Interviewer: The target is a CoA-binding domain-containing protein: MKTLVIGATTNKERYAYKAIHSLVDKSHQVVAIGVKPGMALDVIIETEKLPFKGIDTVTLYINPKVQQEYYEYIVSLHPRRVIFNPGTENPEFYSILEKNNIQYEVACTLVLLATNQY

The starting binder is a nanobody: EVQLVESGGGLVQPGGSLTLSCAASGFTGTFDIMAWYRQAPGKKRELVAGIFIGGIAFYMDSVKGRFTISRDNAKNSVYLQMNSLRAEDTAVYYCAAFVFTTSRKSRIKVYWGQGTLVTVSS

Structure prediction before any mutation:
Amino acid sequence: MKTLVIGATTNKERYAYKAIHSLVDKSHQVVAIGVKPGMALDVIIETEKLPFKGIDTVTLYINPKVQQEYYEYIVSLHPRRVIFNPGTENPEFYSILEKNNIQYEVACTLVLLATNQY
Amino acid sequence: EVQLVESGGGLVQPGGSLTLSCAASGFTGTFDIMAWYRQAPGKKRELVAGIFIGGIAFYMDSVKGRFTISRDNAKNSVYLQMNSLRAEDTAVYYCAAFVFTTSRKSRIKVYWGQGTLVTVSS
């Protein structure tokens, strides 16, 4: 299943990096967007909203204010679900996703992966 | 060997309170996340609450405002303060601890306790 990580970073101590590592370890396809270009494992961190195809899951590591720039973009990807990690909860975005028939969940991606619930 | 031991379960009336505790032994580091799960008879185990090493907590919707998770990193311990208990909170409560490493020598690991029973009944 193809996952877009938004808020990606090369800093190995950040949970977004650890999420990319765990996704790759569990054989998920990963694409990544972050503020600075770089690589997390073999995953290129893009700085632009590329028109990725076949995105199943978008997992958010960006705060609600930054999320505002991504509403239209994420809806255009039409993923099956969007995951709001702790600290990224955004009721305004929940409403937008619901109107566009995109599912979401408030969950820790790393916990879902570690418990085989991803 | 890592062991998680829960305590504090018991019988309580609706509206009552309990504090669950879990202490980890055999681990020399600090867990990235410590959490409480619960499993009611005939139901799947579900996440109740979790807390990051830095203190950011997250909760399932039905317990928000009633339950508070906290941790003591020096003791490798996690606590769940449960207030305004309801019959539907009846379950075996399990402690869980997560280590998210990027080292090739260490894998992402979850450790589980054996559980403590909470019964909410008149």

Where do they meet?

Designer: The binder's CDR3 lies against target helices bearing Tyr17, Lys18 and His21, and Leu110, Val111, Ala114 and Thr115. CDR1 meets target Tyr15 and Lys18, while CDR2 covers Tyr15 and loop residues Pro86 and Cys108. Numbering is sequential along each chain, with no antibody scheme. All structures and outcomes here are computed predictions, and real binding may differ.

Interviewer: The template is the best design so far, initially the start. Its Asp32 rests on target Tyr15 and forms a salt bridge with Lys18, while its Thr102 touches target Tyr17, Lys18 and His21. How would you classify Asp32Gln with Thr102Ser?

Designer: As strongly affinity-reducing, by prediction. No reliable bound arrangement emerges. Glutamine removes a charge and serine a methyl group, and either loss could be responsible.

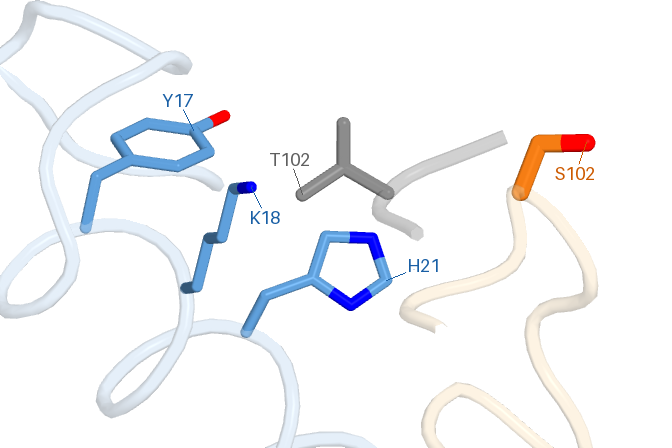
Thr102Ser, overlaid on the template's pose, with the old side chain gray, the new one orange, and target Tyr17, Lys18 and His21 blue. Throughout, dashed lines are the polar contacts of just the one model drawn; the description keeps to bonds found in a majority of the models.

Interviewer: Binder Phe58 lies against target Pro86 and Cys108. Is weaker binding predicted for Phe58Ile, with Thr102Leu replacing that same threonine?

Designer: No, comparable binding is predicted, and the template stays. On the target, isoleucine keeps only Pro86 and leucine only Lys18. Binder Asp32 loses its salt bridge, but new contacts may compensate: binder Arg45 makes a backbone hydrogen bond with target Gln117, and binder Trp112 meets target Thr115.

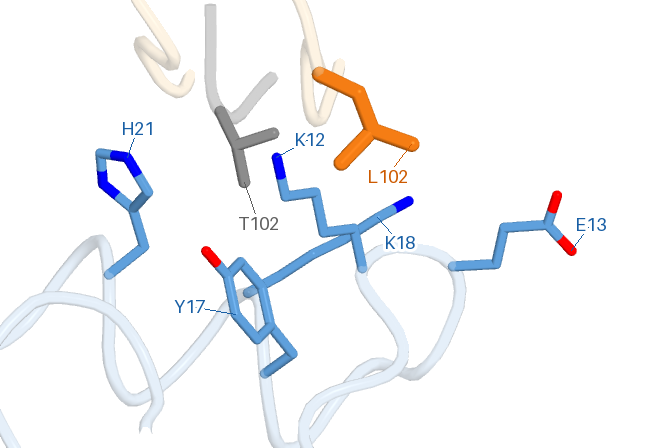
Thr102Leu beside target Tyr17, Lys18 and His21.

Interviewer: Binder Ile53 grazes target Tyr15, and binder Phe100 sits on target Leu110. Summarise the consequence of Ile53Tyr with Phe100Ile.

Designer: Greatly reduced predicted binding, with no convincing complex. The added bulk at 53 or the missing ring at 100 might be the cause.

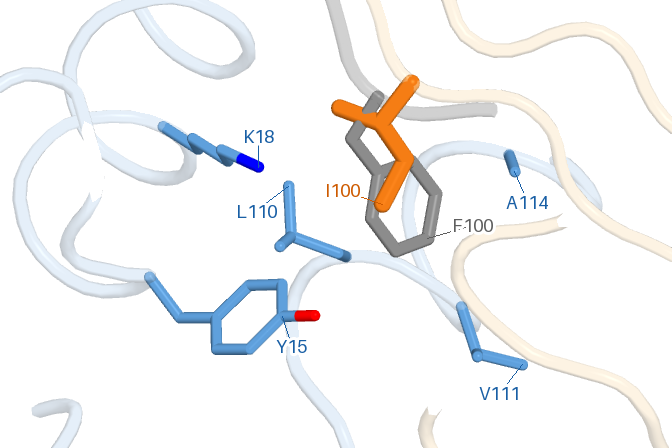
Phe100Ile near target Tyr15, Lys18 and Leu110.

Interviewer: Binder Phe98 nestles against target Val111, Ala114 and Thr115. What is your best estimate for Phe98Tyr?

Designer: It weakens binding greatly, by this estimate, leaving the binder's placement uncertain. Tyrosine adds only a hydroxyl, which suggests this largely nonpolar patch has no room or hydrogen-bond partner for one.

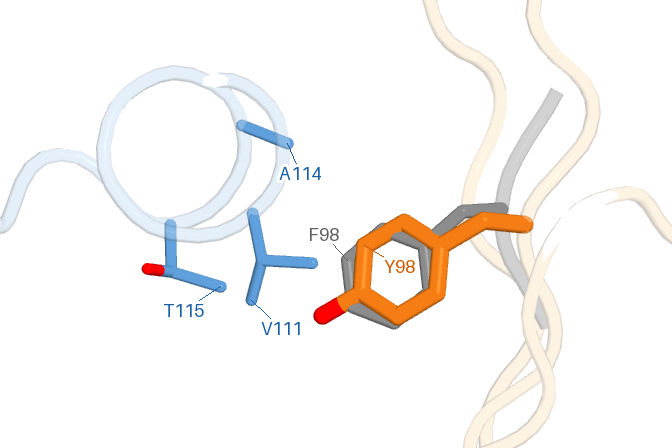
Phe98Tyr with target Val111, Ala114 and Thr115.

Interviewer: Binder Ile108 contacts target Ala114. What is the effect of Ile108Val with Thr102Glu, at the threonine beside target Lys18?

Designer: Negative, and heavily so in the prediction. No dependable complex forms. Glutamate might seem suited to a nearby lysine, but burying a charge is costly. The shorter valine could also contribute.

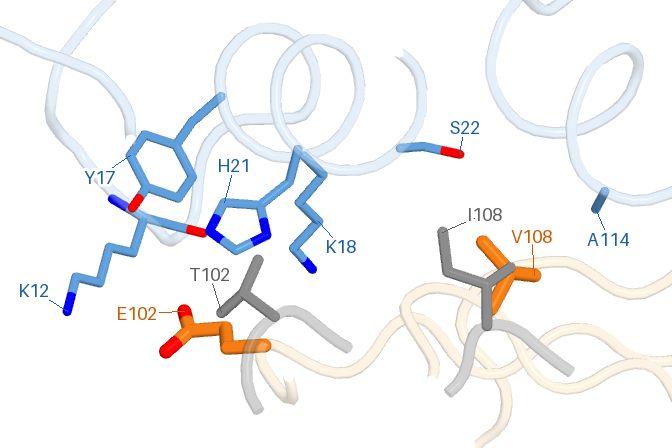
Thr102Glu and Ile108Val with target Tyr17, Lys18, His21 and Ala114.

Interviewer: How would binding shift with Phe100His alone, changing the ring that sits on target Leu110?

Designer: It is predicted to weaken sharply, and the binder finds no clear placement. Histidine is aromatic but smaller and more polar, so a ring alone is apparently insufficient.

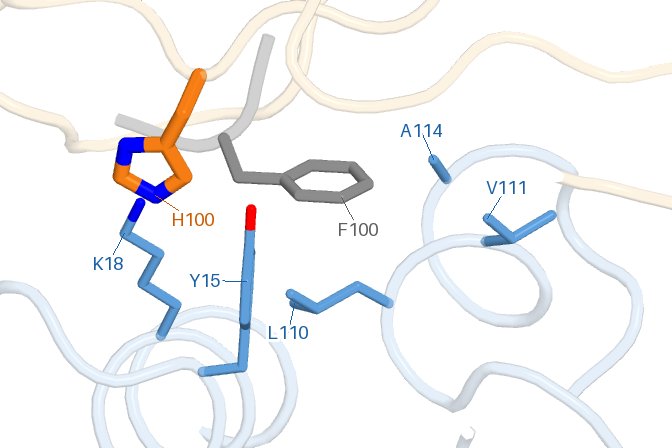
Phe100His near target Tyr15, Lys18 and Leu110.

Interviewer: Classify Phe100Tyr with Thr102Asn, at the binder residues touching target Leu110 and the Tyr17 helix, respectively.

Designer: Predicted to be strongly affinity-reducing, without a trustworthy complex to inspect. The hydroxyl may sit poorly near leucine, or the amide may fit worse than threonine. This design cannot separate the two.

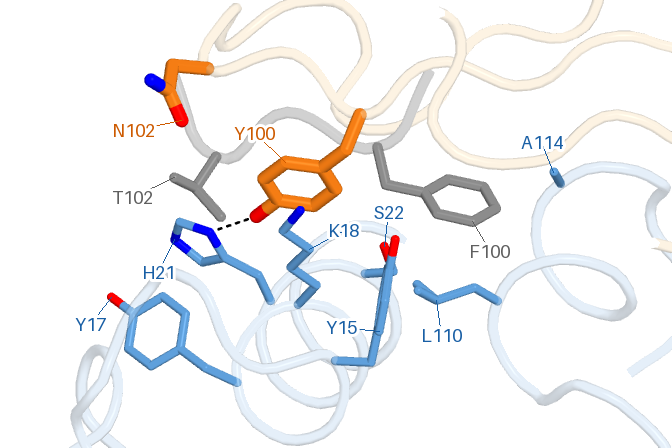
Phe100Tyr and Thr102Asn with target Tyr17, Lys18, His21 and Leu110.

Interviewer: Binder Arg107 brushes target Asp25, and binder Val110 just reaches target Ala114. Is weaker binding expected from Arg107Lys with Val110Leu?

Designer: No, better binding is expected, and this becomes the template. Lysine still brushes target Asp25, leucine skims both Ala114 and Thr115, and binder Thr102 leaves target His21. Leucine's longer reach may help, but such light contacts hardly explain the gain.

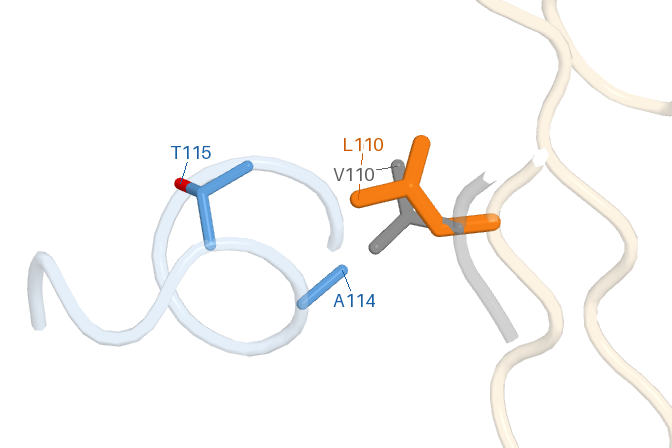
Val110Leu beside target Ala114 and Thr115.

Interviewer: In this template, Asp32 also hydrogen-bonds to target Tyr15, while still resting on it and pairing with Lys18. Summarise the consequence of Asp32Asn.

Designer: Much reduced binding is expected, with no well-defined complex. Asparagine has nearly the same shape, so the negative charge probably matters. The Phe58Ile and Thr102Leu design tolerates losing the salt bridge, but it keeps that charge.

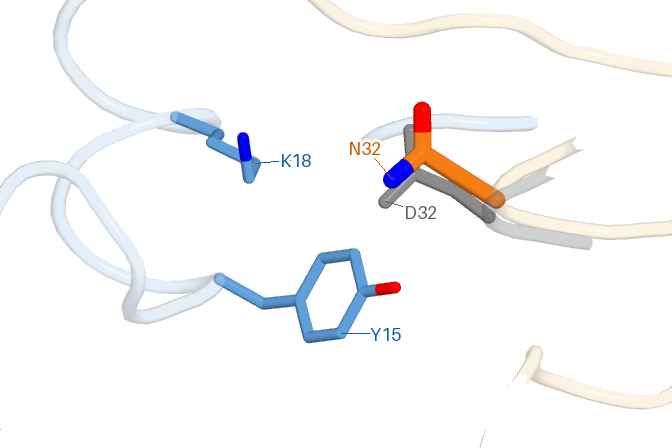
Asp32Asn with target Tyr15 and Lys18.

Interviewer: What is your best estimate for Ile108Asp, which replaces a hydrophobic contact with target Ala114?

Designer: It strengthens binding greatly, by this estimate, and joins the template. Aspartate hydrogen-bonds to target Ser22, and binder Thr101 gains a backbone hydrogen bond with target His21. A short polar side chain seems to seat the loop better against that helix, outweighing the lost contact.

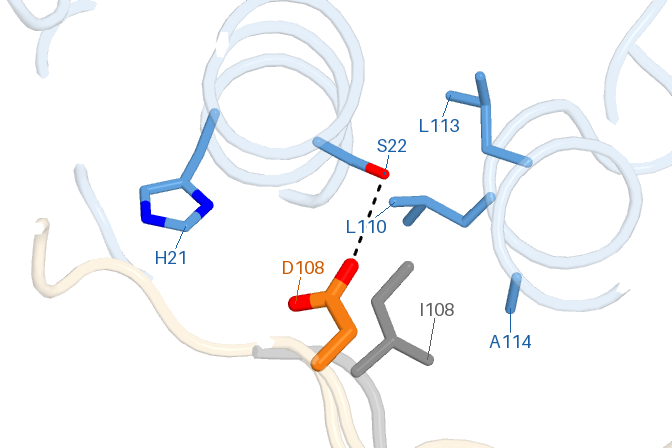
Ile108Asp near target His21, Ser22 and Ala114.

Interviewer: Binder Arg104 leans on target Leu41 and forms a salt bridge with Asp42. What is the effect of Arg104Pro?

Designer: Neutral, as modelled, so arginine stays. Proline only grazes target His21 and Leu41. The salt bridge may be worth little, or proline's rigidity may offset its loss.

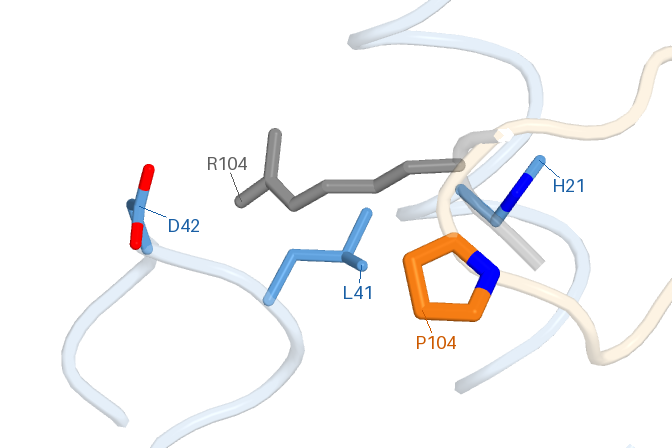
Arg104Pro with target His21, Leu41 and Asp42.

Interviewer: Binder Ile56 scarcely reaches target Pro86, and binder Thr101 has that backbone bond with target His21. How would binding shift with Ile56Leu and Thr101Gly?

Designer: It is predicted to strengthen, and both mutations enter the template. Leucine settles onto target Pro86, and glycine keeps the bond. Binder Thr102 and Ser106 gain backbone hydrogen bonds with target Tyr17 and His21, respectively. Glycine's flexibility may let the loop fit closer, though leucine could equally deserve the credit.

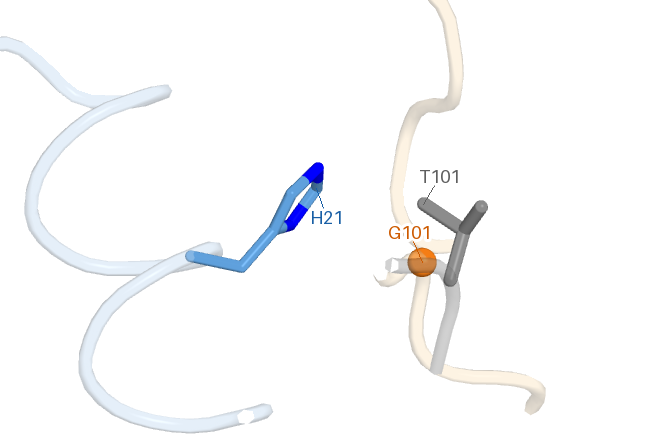
Thr101Gly beside target His21.

Interviewer: Binder Phe100 now touches target Lys18 and Leu110. Binder Thr102 touches target Lys12, Tyr17 and Lys18, besides making its backbone bond. Classify Phe100Ala with Thr102Leu.

Designer: Strongly affinity-reducing, as computed. Leucine keeps threonine's contacts, but alanine loses target Leu110, and binder Phe98 loses target Val111 and Thr115. Binder Asp32 rearranges its contacts, and binder Ile33 reaches target Leu110. The missing ring is the likelier cause, although it is not isolated here.

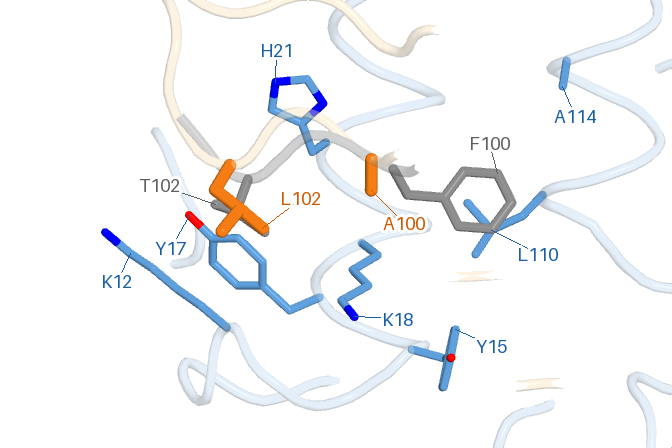
Phe100Ala and Thr102Leu with target Lys12, Tyr17, Lys18 and Leu110.

Interviewer: Binder Phe58 covers target Pro86 and Cys108, and binder Arg104 pairs with target Asp42. Is weaker binding predicted for Phe58Ile with Arg104Ile?

Designer: Yes, far weaker binding is predicted. Binder Ile58 loses target Cys108, which binder Phe52 picks up. Binder Ile104 has no salt bridge and merely skims target His21 and Leu41, while binder Asp32 trades packing against target Tyr15 for a backbone hydrogen bond. Both positions tolerate change in other designs, so the contacts do not fully explain this drop.

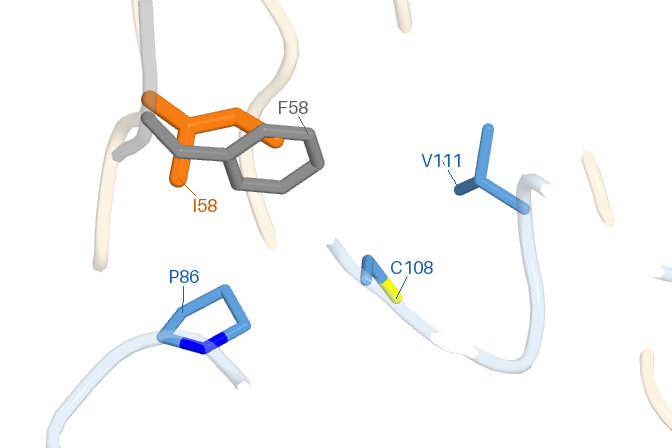
Phe58Ile with target Pro86, Cys108 and Val111.

Interviewer: Binder Ile53 lightly touches target Tyr15, as the binder's own Leu110 does target Ala114 and Thr115. Summarise the consequence of Ile53Val with Leu110Val.

Designer: Essentially unaltered predicted binding, so the template stays. Binder Val53 still grazes target Tyr15, and binder Val110 rests against target Ala114. These look like rim positions that accept similar aliphatic side chains.

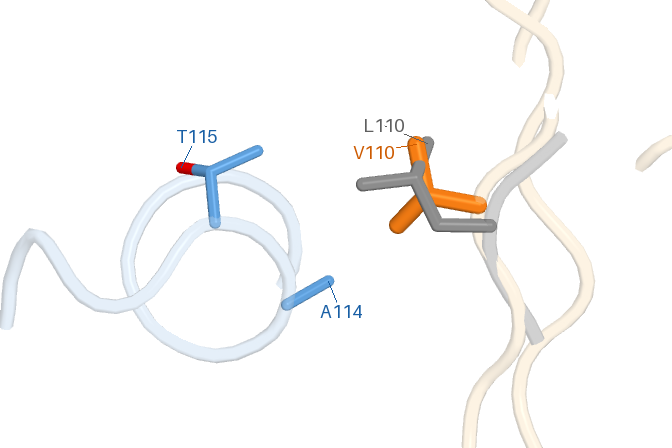
Leu110Val beside target Ala114 and Thr115.

Interviewer: Binder Ser106 has a backbone hydrogen bond with target His21. What is your best estimate for Ser106Glu?

Designer: It preserves binding, by this estimate, and is not carried forward. The bond survives, presumably because it needs no particular side chain, although binder Thr102 loses its backbone bond with target Tyr17.

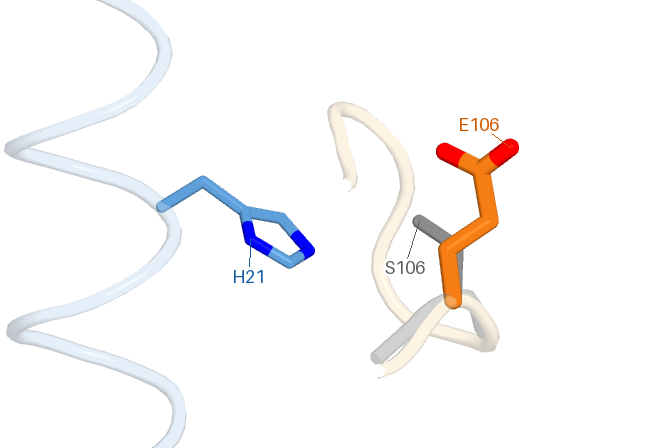
Ser106Glu beside target His21.

Interviewer: Which design comes out best overall?

Designer: The one carrying Ile56Leu, Thr101Gly, Arg107Lys, Ile108Asp and Val110Leu. It has a confidently modelled interface and is predicted to bind far better than the start: EVQLVESGGGLVQPGGSLTLSCAASGFTGTFDIMAWYRQAPGKKRELVAGIFIGGLAFYMDSVKGRFTISRDNAKNSVYLQMNSLRAEDTAVYYCAAFVFGTSRKSKDKLYWGQGTLVTVSS

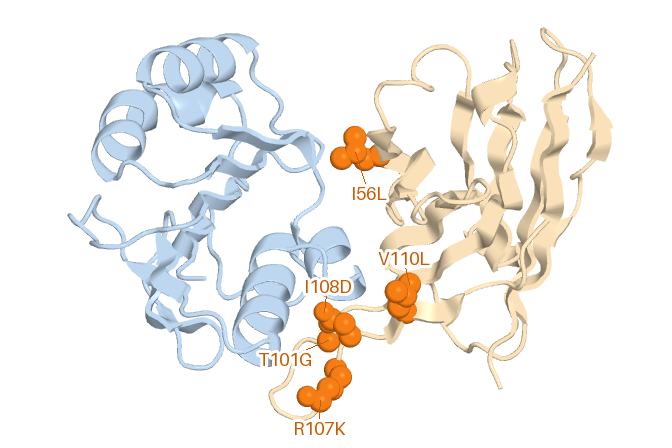
The whole final complex, with the target pale blue, the binder pale orange, and side chains that differ from the start as orange spheres.

Interviewer: What does this target want from a binder?

Designer: The predictions favor phenylalanines at binder positions 98 and 100, against the target helix bearing Leu110 to Thr115, and aspartate at 32, beside target Tyr15 and Lys18. Hydrophobic binder residues Phe52, Leu56 and Phe58 cover the area around target Pro86.

Along the target's His21 helix, they favor hydrogen bonding. Binder Asp108 engages target Ser22 and brings the largest predicted gain. Binder Gly101, Ser103 and Ser106 make backbone bonds with target His21, as binder Thr102 does with target Tyr17. Binder Lys107 and Arg104 pair with target Asp25 and Asp42, respectively, though neither bridge is shown to be essential.

The predictions argue against neutralising position 32, adding a hydroxyl at 98, putting smaller or more polar residues at 100, or placing isoleucine at both 58 and 104. There appears to be more freedom at binder position 106, and for modest aliphatic swaps at 53 and 110.